# Nanobody substitutions against a Ubiquitin Mut7-C domain-containing protein

The target is a bacterial Ubiquitin Mut7-C domain-containing protein.

Target sequence: MAKQTRIFLYGSLRPDIAQESMREYLQQNPLPLTDLLKRLPVRAERVQLVMVNHKAVPFDYAVCPGDRVALFPREYMIFADWKNFRS

Starting nanobody, numbered sequentially along the chain: QVQLVESGGGLVQPGGSLRLSCAASRSSLKNHLVGWYRQAPGKERESVASHLAEDALLYADSVKGRFTISRDNAKNTVYLQMNSLKPEDTAVYYCTTYNLVTKELSWGQGTQVTVSS

Predicted complex (target, then binder):
């Protein structure tokens, strides 16, 4: 069943760094993160960390319809030692 | 530049709890990422907890389920609640912030946590 996947943009990925930025995407089937990123107005190379449902995931992770996806840019790497948190 | 002062460290028995505080002054933390690092003797400094957003908190695997990072914007303060402490948690704990606007990193002087019988 199609569900709204919510995509949150942080830091330099936002038009205004001080304001929350969320997009909805009506999704019918699981979709790899790499394909999802192509549908967004952000450059994939600027995204350093992806969290799905509050857990850090690799870029080959399959996003399911209705998931909560958060995208963090490269500057967040200073405090997000995300390599130690990814499976 | 923001000034950071940690407090709440000390000596505690295994299984005990401590709450670390990090008071910021000279500037608001509004546009900052905040986090906690620790360094044990003879070891490299390591990330313990990072507050990326209200709904995006990251923890080292060794502390997941035991430690909780939080912040209180009204008090301009960052906290680390540490429960179920183990001797392996013995370290100097540092509050750190990253200013998203100026891109400057700030560190506190650290507070000692010792977990021992």

Every structure and binding effect described here is computed, not measured.

## Tyr59 to Glu, Tyr98 to Met, Leu100 to Met

Is a mutant with Tyr59 to Glu, Tyr98 to Met and Leu100 to Met an upgrade?

Prediction: Yes, an upgrade on the start, and all three carry forward. In CDR3, flexible Met98 keeps tyrosine's contact with target Phe79 and trades Ile78 for Glu75, while Met100 loosens against target Tyr76. In CDR2, Glu59 gives up a faint touch on target Phe85. Binder Tyr37 and Lys103 pick up target Ile78 and Glu75 respectively, though binder Asp55 loses its hydrogen bond to target Tyr10. No single substitution can claim the gain.

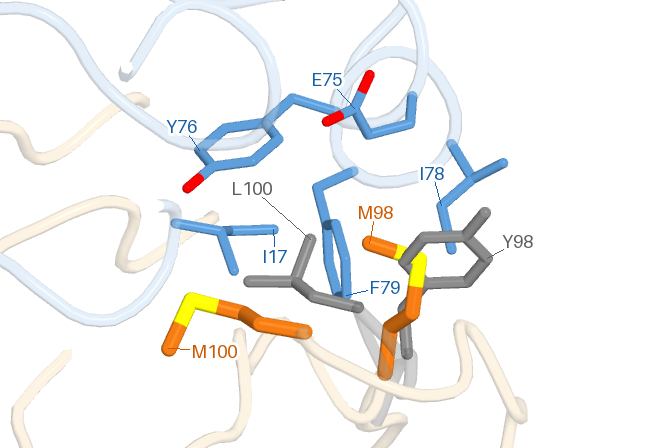
Tyr98 to Met and Leu100 to Met near target Glu75, Tyr76, Ile78 and Phe79, with old side chains gray, new ones orange and target residues blue. Only one of the repeated predictions is pictured each time, with dashes for its possible hydrogen bonds; some don't hold up in repeat predictions, and the text doesn't count them.

## Leu33 to Ile, Val34 to Ala, Met100 to Val

Should I expect Leu33 to Ile, Val34 to Ala and Met100 to Val to boost binding?

Prediction: Yes, a boost is likely, and this becomes the best design so far. In CDR1, Ile33 keeps leucine's contacts with target Tyr76 and Phe79, and position 34 still only grazes Phe79. Val100 settles against Tyr76, which methionine merely brushed, and binder Met98 now reaches it too. Snugger nonpolar packing around that ring may explain the gain.

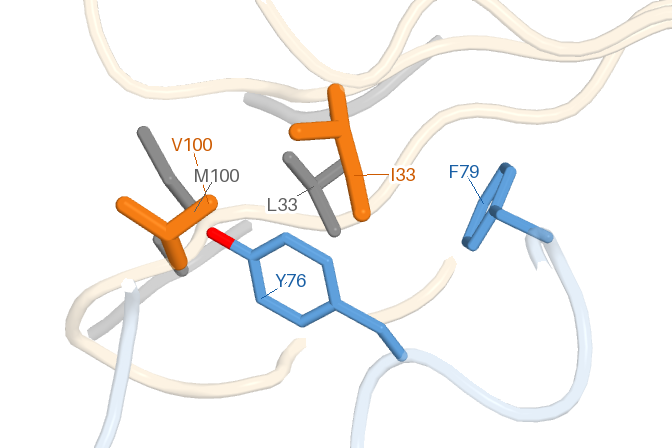
Leu33 to Ile and Met100 to Val beside target Tyr76 and Phe79.

## Ala34 to Tyr, Asp55 to Pro, Glu59 to Gln

Would Ala34 to Tyr, Asp55 to Pro and Glu59 to Gln make the binder better?

Prediction: Probably not; it looks worse. In CDR2, Asp55 forms a salt bridge with target Arg68 and a backbone hydrogen bond with target His54. Proline, which has neither a charge nor a backbone NH, still leans on His54 but loses both bonds, a plausible cause. Tyr34 and Gln59 only skim the target.

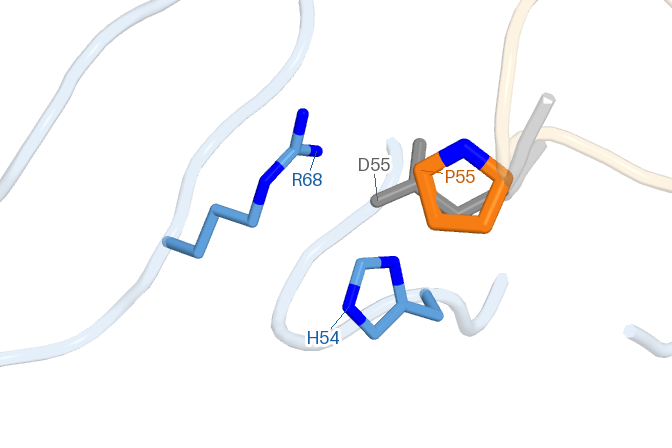
Asp55 to Pro beside target His54 and Arg68.

## Leu52 to Ala, Ala53 to Leu, Asp55 to Thr

Would Leu52 to Ala, Ala53 to Leu and Asp55 to Thr hurt how this binder sticks?

Prediction: Yes, it's predicted to hurt badly, and the mutant cannot be placed reliably. These CDR2 substitutions shorten the leucine touching target Phe72 and Phe79, add bulk beside target Tyr10, and remove the charge paired with target Arg68. Any of them could be responsible.

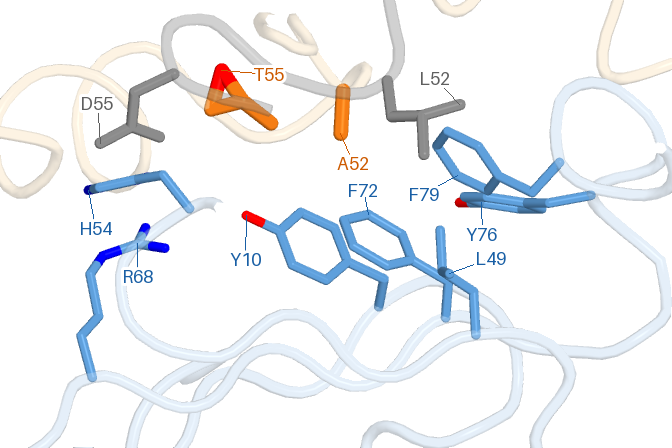
Leu52 to Ala and Asp55 to Thr near target His54, Arg68, Phe72 and Phe79.

## Ile33 to Tyr, Asp55 to Thr, Thr97 to Leu

True or false: Ile33 to Tyr, Asp55 to Thr and Thr97 to Leu would cost the binder some binding.

Prediction: True, much binding is lost, and no trustworthy pose emerges. Tyrosine may crowd target Tyr76 and Phe79 where isoleucine fits, and neutral Thr55 cannot replace the salt bridge. Thr97, in CDR3, only brushed Phe79, so leucine's role is unclear.

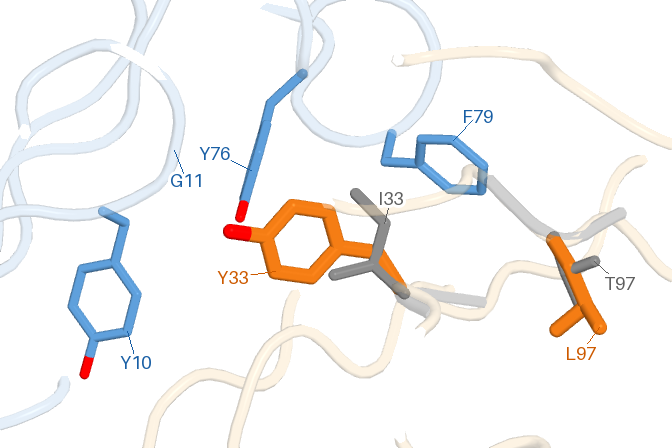
Ile33 to Tyr and Thr97 to Leu, laid onto the earlier pose near target Tyr76 and Phe79.

## Ser50 to Trp, Asp55 to Leu, Glu59 to Thr

Is combining Ser50 to Trp, Asp55 to Leu and Glu59 to Thr an upgrade?

Prediction: No, a steep downgrade, with the binder's placement uncertain. Little Ser50 in CDR2 hydrogen-bonds to the backbone of target Phe79, where tryptophan probably lacks room. Leu55 offers target Arg68 no countercharge. Glu59 had no lasting contact to lose.

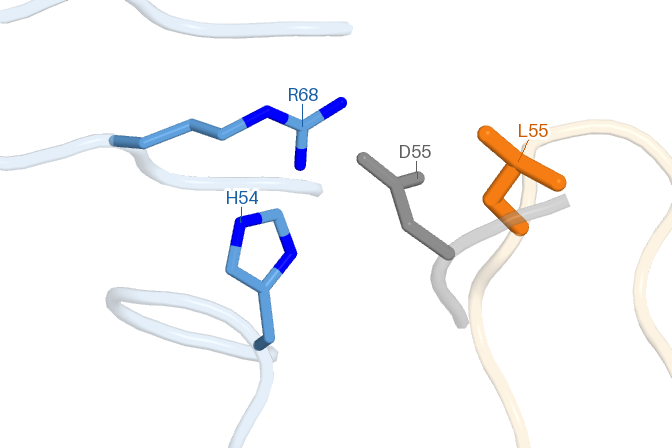
Asp55 to Leu, laid onto the earlier pose beside target His54 and Arg68.

## Asn31 to Asp, Val101 to Ile

Should I expect Asn31 to Asp and Val101 to Ile to boost binding?

Prediction: Yes, a boost is likely, and both join the best design so far. Their own contacts don't explain it: position 31 in CDR1 stays off the target, and position 101 in CDR3 still just grazes target Ile17. Elsewhere, binder framework residue Asp61 gains a backbone-to-backbone hydrogen bond with target Asn84, which may contribute.

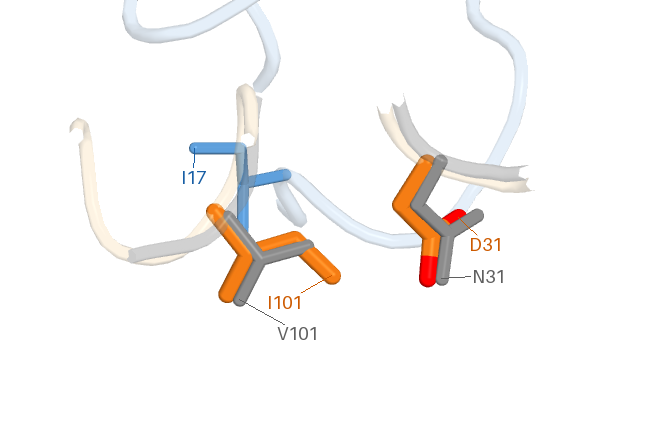
Val101 to Ile and Asn31 to Asp, shown with target Ile17.

## Glu59 to Tyr, Met98 to Tyr

Would Glu59 to Tyr and Met98 to Tyr make the binder better?

Prediction: Probably not; restoring these starting residues looks far worse. Tyr98 touches target Ile78 in place of Tyr76, and Tyr59 loses glutamate's light contact with target Asn84 and Phe85. The binder shifts, and its Leu58 leaves target Leu49 and Phe85. Binder Asp55 regains its hydrogen bond to target Tyr10, which apparently cannot make up for the disturbed packing.

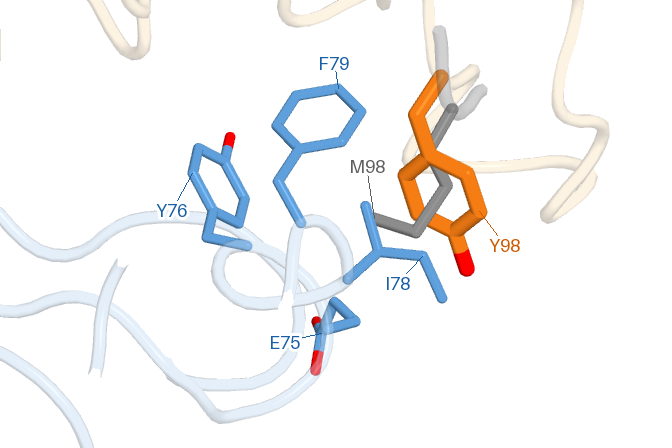
Met98 to Tyr near target Glu75, Tyr76, Ile78 and Phe79.

## Thr96 to Phe, Leu105 to Ile

Would Thr96 to Phe and Leu105 to Ile hurt how this binder sticks?

Prediction: Yes, it's predicted to hurt severely. In CDR3, Phe96 adds target Ile78 to threonine's contact with Phe79, while Ile105 keeps Ile78 but loses Phe79. The pose moves, breaking the hydrogen bonds from binder Ser50 and Asp61 to the target's backbone. The added ring may wedge a close-fitting interface out of position.

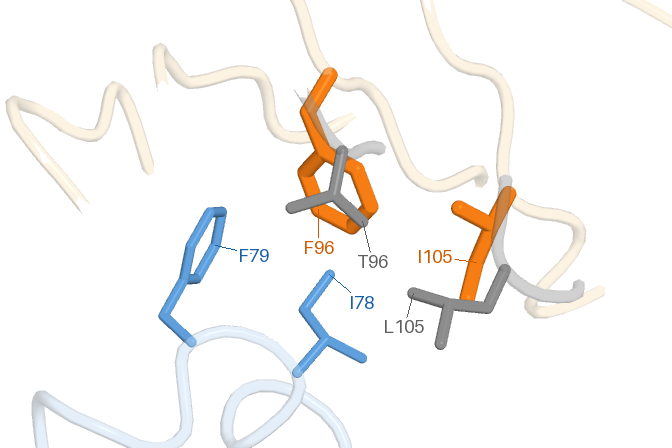
Thr96 to Phe and Leu105 to Ile beside target Ile78 and Phe79.

## Ser50 to Val, Leu52 to Ala, Leu105 to Val

True or false: Ser50 to Val, Leu52 to Ala and Leu105 to Val would cost the binder some binding.

Prediction: True, the loss is large, and no dependable complex is found. All three original residues touch target Phe79. Val50 lacks serine's hydrogen-bonding hydroxyl, and shortening both leucines probably leaves gaps around the ring.

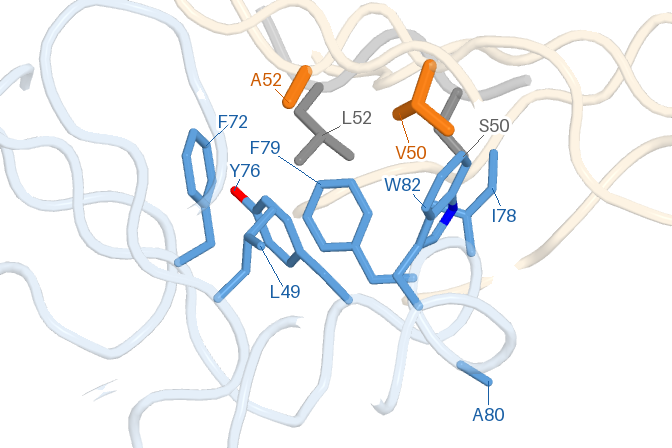
Leu52 to Ala and Ser50 to Val near target Phe72, Ile78 and Phe79.

## Asp55 to Glu, Ile101 to Phe

Is pairing Asp55 to Glu with Ile101 to Phe an upgrade?

Prediction: No, a downgrade. Glu55 preserves the interactions with target His54 and Arg68, and Phe101 gains firmer contact with target Ile17 and Ala18. However, binder Ala56 loses target Met51, and binder Val100 loses target Tyr76. Either larger side chain may be nudging its neighbor away.

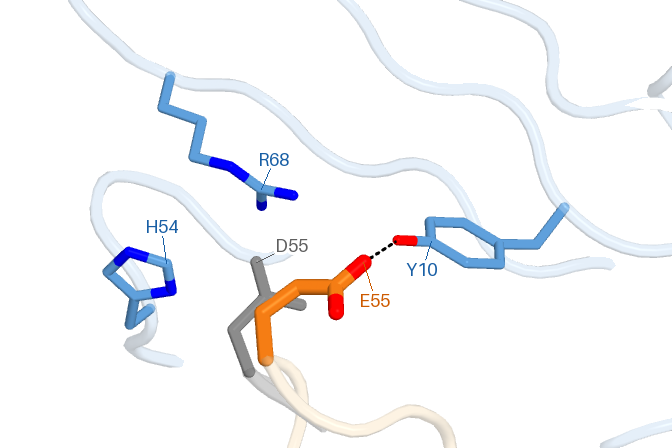
Asp55 to Glu near target Tyr10, His54 and Arg68.

## Gly35 to Met, Leu58 to Lys, Lys103 to His

Should I expect Gly35 to Met, Leu58 to Lys and Lys103 to His to boost binding?

Prediction: No, expect a sharp decline, with no convincing pose. Leu58 in CDR2 nestles among target Leu49, Met51, Ala80 and Phe85, a greasy patch likely to disfavor lysine's charge. Met35 in CDR1 adds bulk near target Phe79, and His103 in CDR3 replaces the lysine lying against target Glu75.

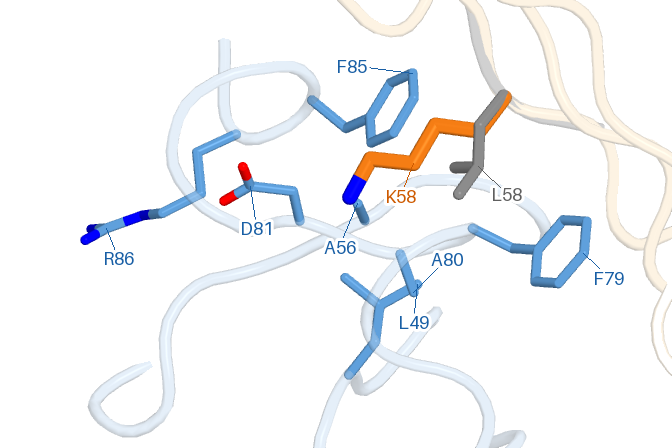
Leu58 to Lys, laid onto the earlier pose near target Leu49, Ala80 and Phe85.

## Leu52 to Trp, Ala56 to Leu, Lys103 to Glu

Would Leu52 to Trp, Ala56 to Leu and Lys103 to Glu make the binder better?

Prediction: Probably not; it looks far worse, and its position is unresolved. Leu52 and Ala56 in CDR2 already touch target Phe72, so enlarging both may overfill the space. Glu103 could also be repelled by target Glu75.

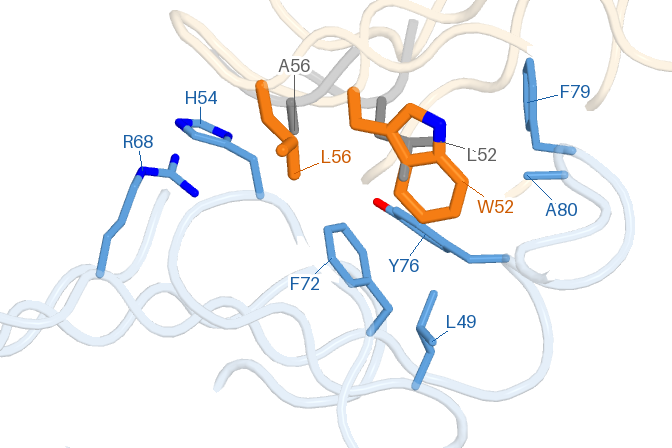
Leu52 to Trp and Ala56 to Leu near target Phe72, Tyr76 and Phe79.

## Gly35 to Phe, Leu58 to Met, Met98 to Asn

Would Gly35 to Phe, Leu58 to Met and Met98 to Asn hurt how this binder sticks?

Prediction: Yes, it's predicted to hurt greatly, leaving the pose in doubt. Phe35 may collide with target Phe79, and short, polar Asn98 seems a poor replacement for methionine against target Tyr76 and Phe79. Met58 stays nonpolar, but its own effect cannot be separated.

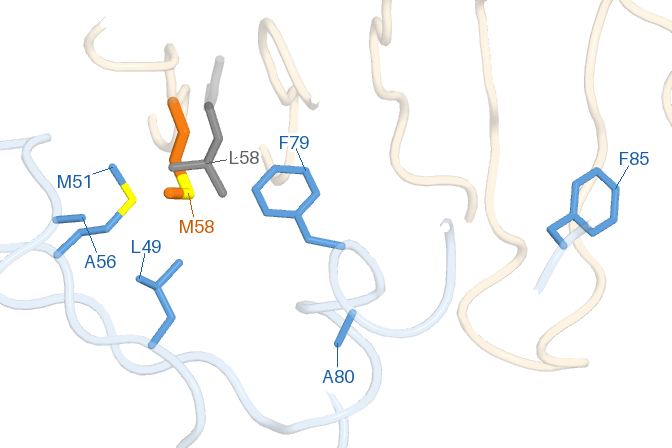
Leu58 to Met near target Leu49, Met51, Ala80 and Phe85.

## Ile33 to Leu, Leu58 to Asn, Ile101 to Thr

True or false: Ile33 to Leu, Leu58 to Asn and Ile101 to Thr would cost the binder some binding.

Prediction: True, binding falls steeply, and no credible arrangement appears. Leu33 sat against target Tyr76 and Phe79 in earlier designs, and Ile101 hardly meets the target. Suspicion therefore falls on Asn58, which brings a polar amide to the nonpolar patch around target Leu49 and Met51.

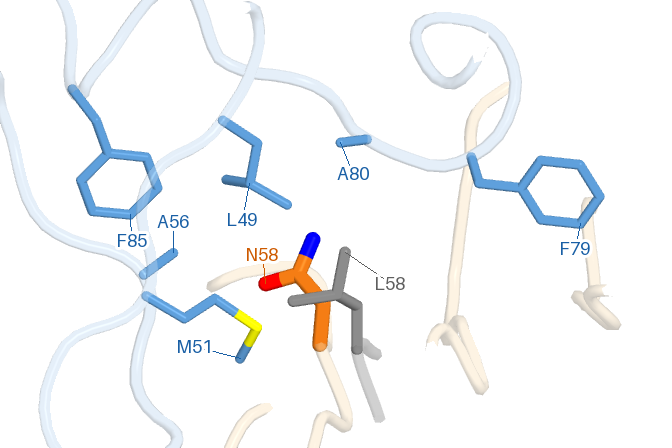
Leu58 to Asn near target Leu49, Met51, Ala80 and Phe85.

## Leu52 to Ile, Leu58 to Tyr

Is a mutant with Leu52 to Ile and Leu58 to Tyr an upgrade?

Prediction: No, a major downgrade. Ile52 keeps target Phe72 but trades Phe79 for Tyr76. Tyr58 hydrogen-bonds to the backbone of target Asp81 but abandons Leu49, Met51 and Phe85. The binder shifts, losing the bond between its Asp61 and target Asn84. Side-chain shape seems to matter here as well as hydrophobicity.

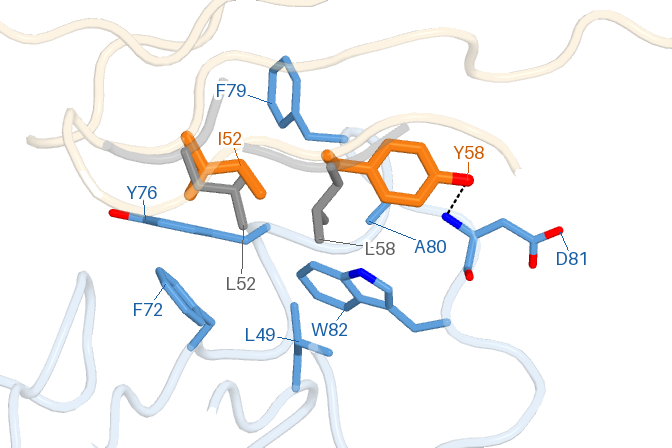
Leu58 to Tyr and Leu52 to Ile near target Leu49, Phe72, Phe79 and Asp81.

## What does this target want from a binder?

The best design overall carries Asn31 to Asp, Leu33 to Ile, Val34 to Ala, Tyr59 to Glu, Tyr98 to Met, Leu100 to Val and Val101 to Ile. It is predicted to bind far better than the start, with moderate confidence in its interface.

Final sequence: QVQLVESGGGLVQPGGSLRLSCAASRSSLKDHIAGWYRQAPGKERESVASHLAEDALLEADSVKGRFTISRDNAKNTVYLQMNSLKPEDTAVYYCTTMNVITKELSWGQGTQVTVSS

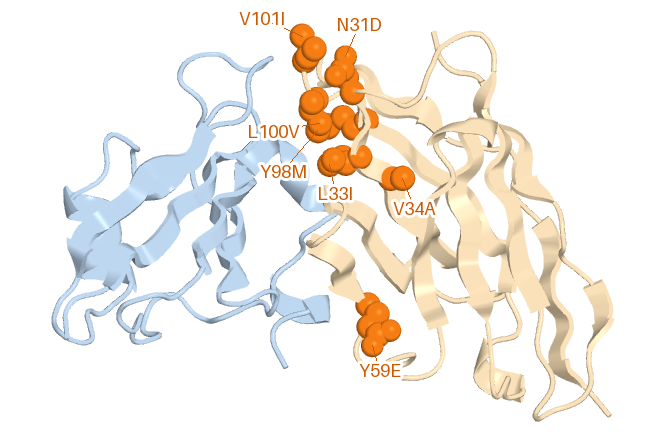
The final complex, with the target pale blue, the binder pale orange and side chains that differ from the start as orange spheres.

The predictions favor medium-sized nonpolar side chains around the target's helical Tyr76, Ile78 and Phe79: binder Ile33, Leu52, Met98, Val100 and Leu105. They also favor Leu58 in the patch formed by target Leu49, Met51, Ala80 and Phe85. Binder Tyr37, Ser50 and Asp61 hydrogen-bond to the target's backbone, Asp55 pairs with target Arg68, and Lys103 lies against target Glu75.

Because substitutions came in groups, individual preferences are inferences. The predictions argue against enlarging binder Gly35, Ser50, Ala53, Ala56 or Thr96, reshaping Leu52 or Leu58, and removing the charge at position 55. A new contact is unlikely to help if it displaces the packing already in place.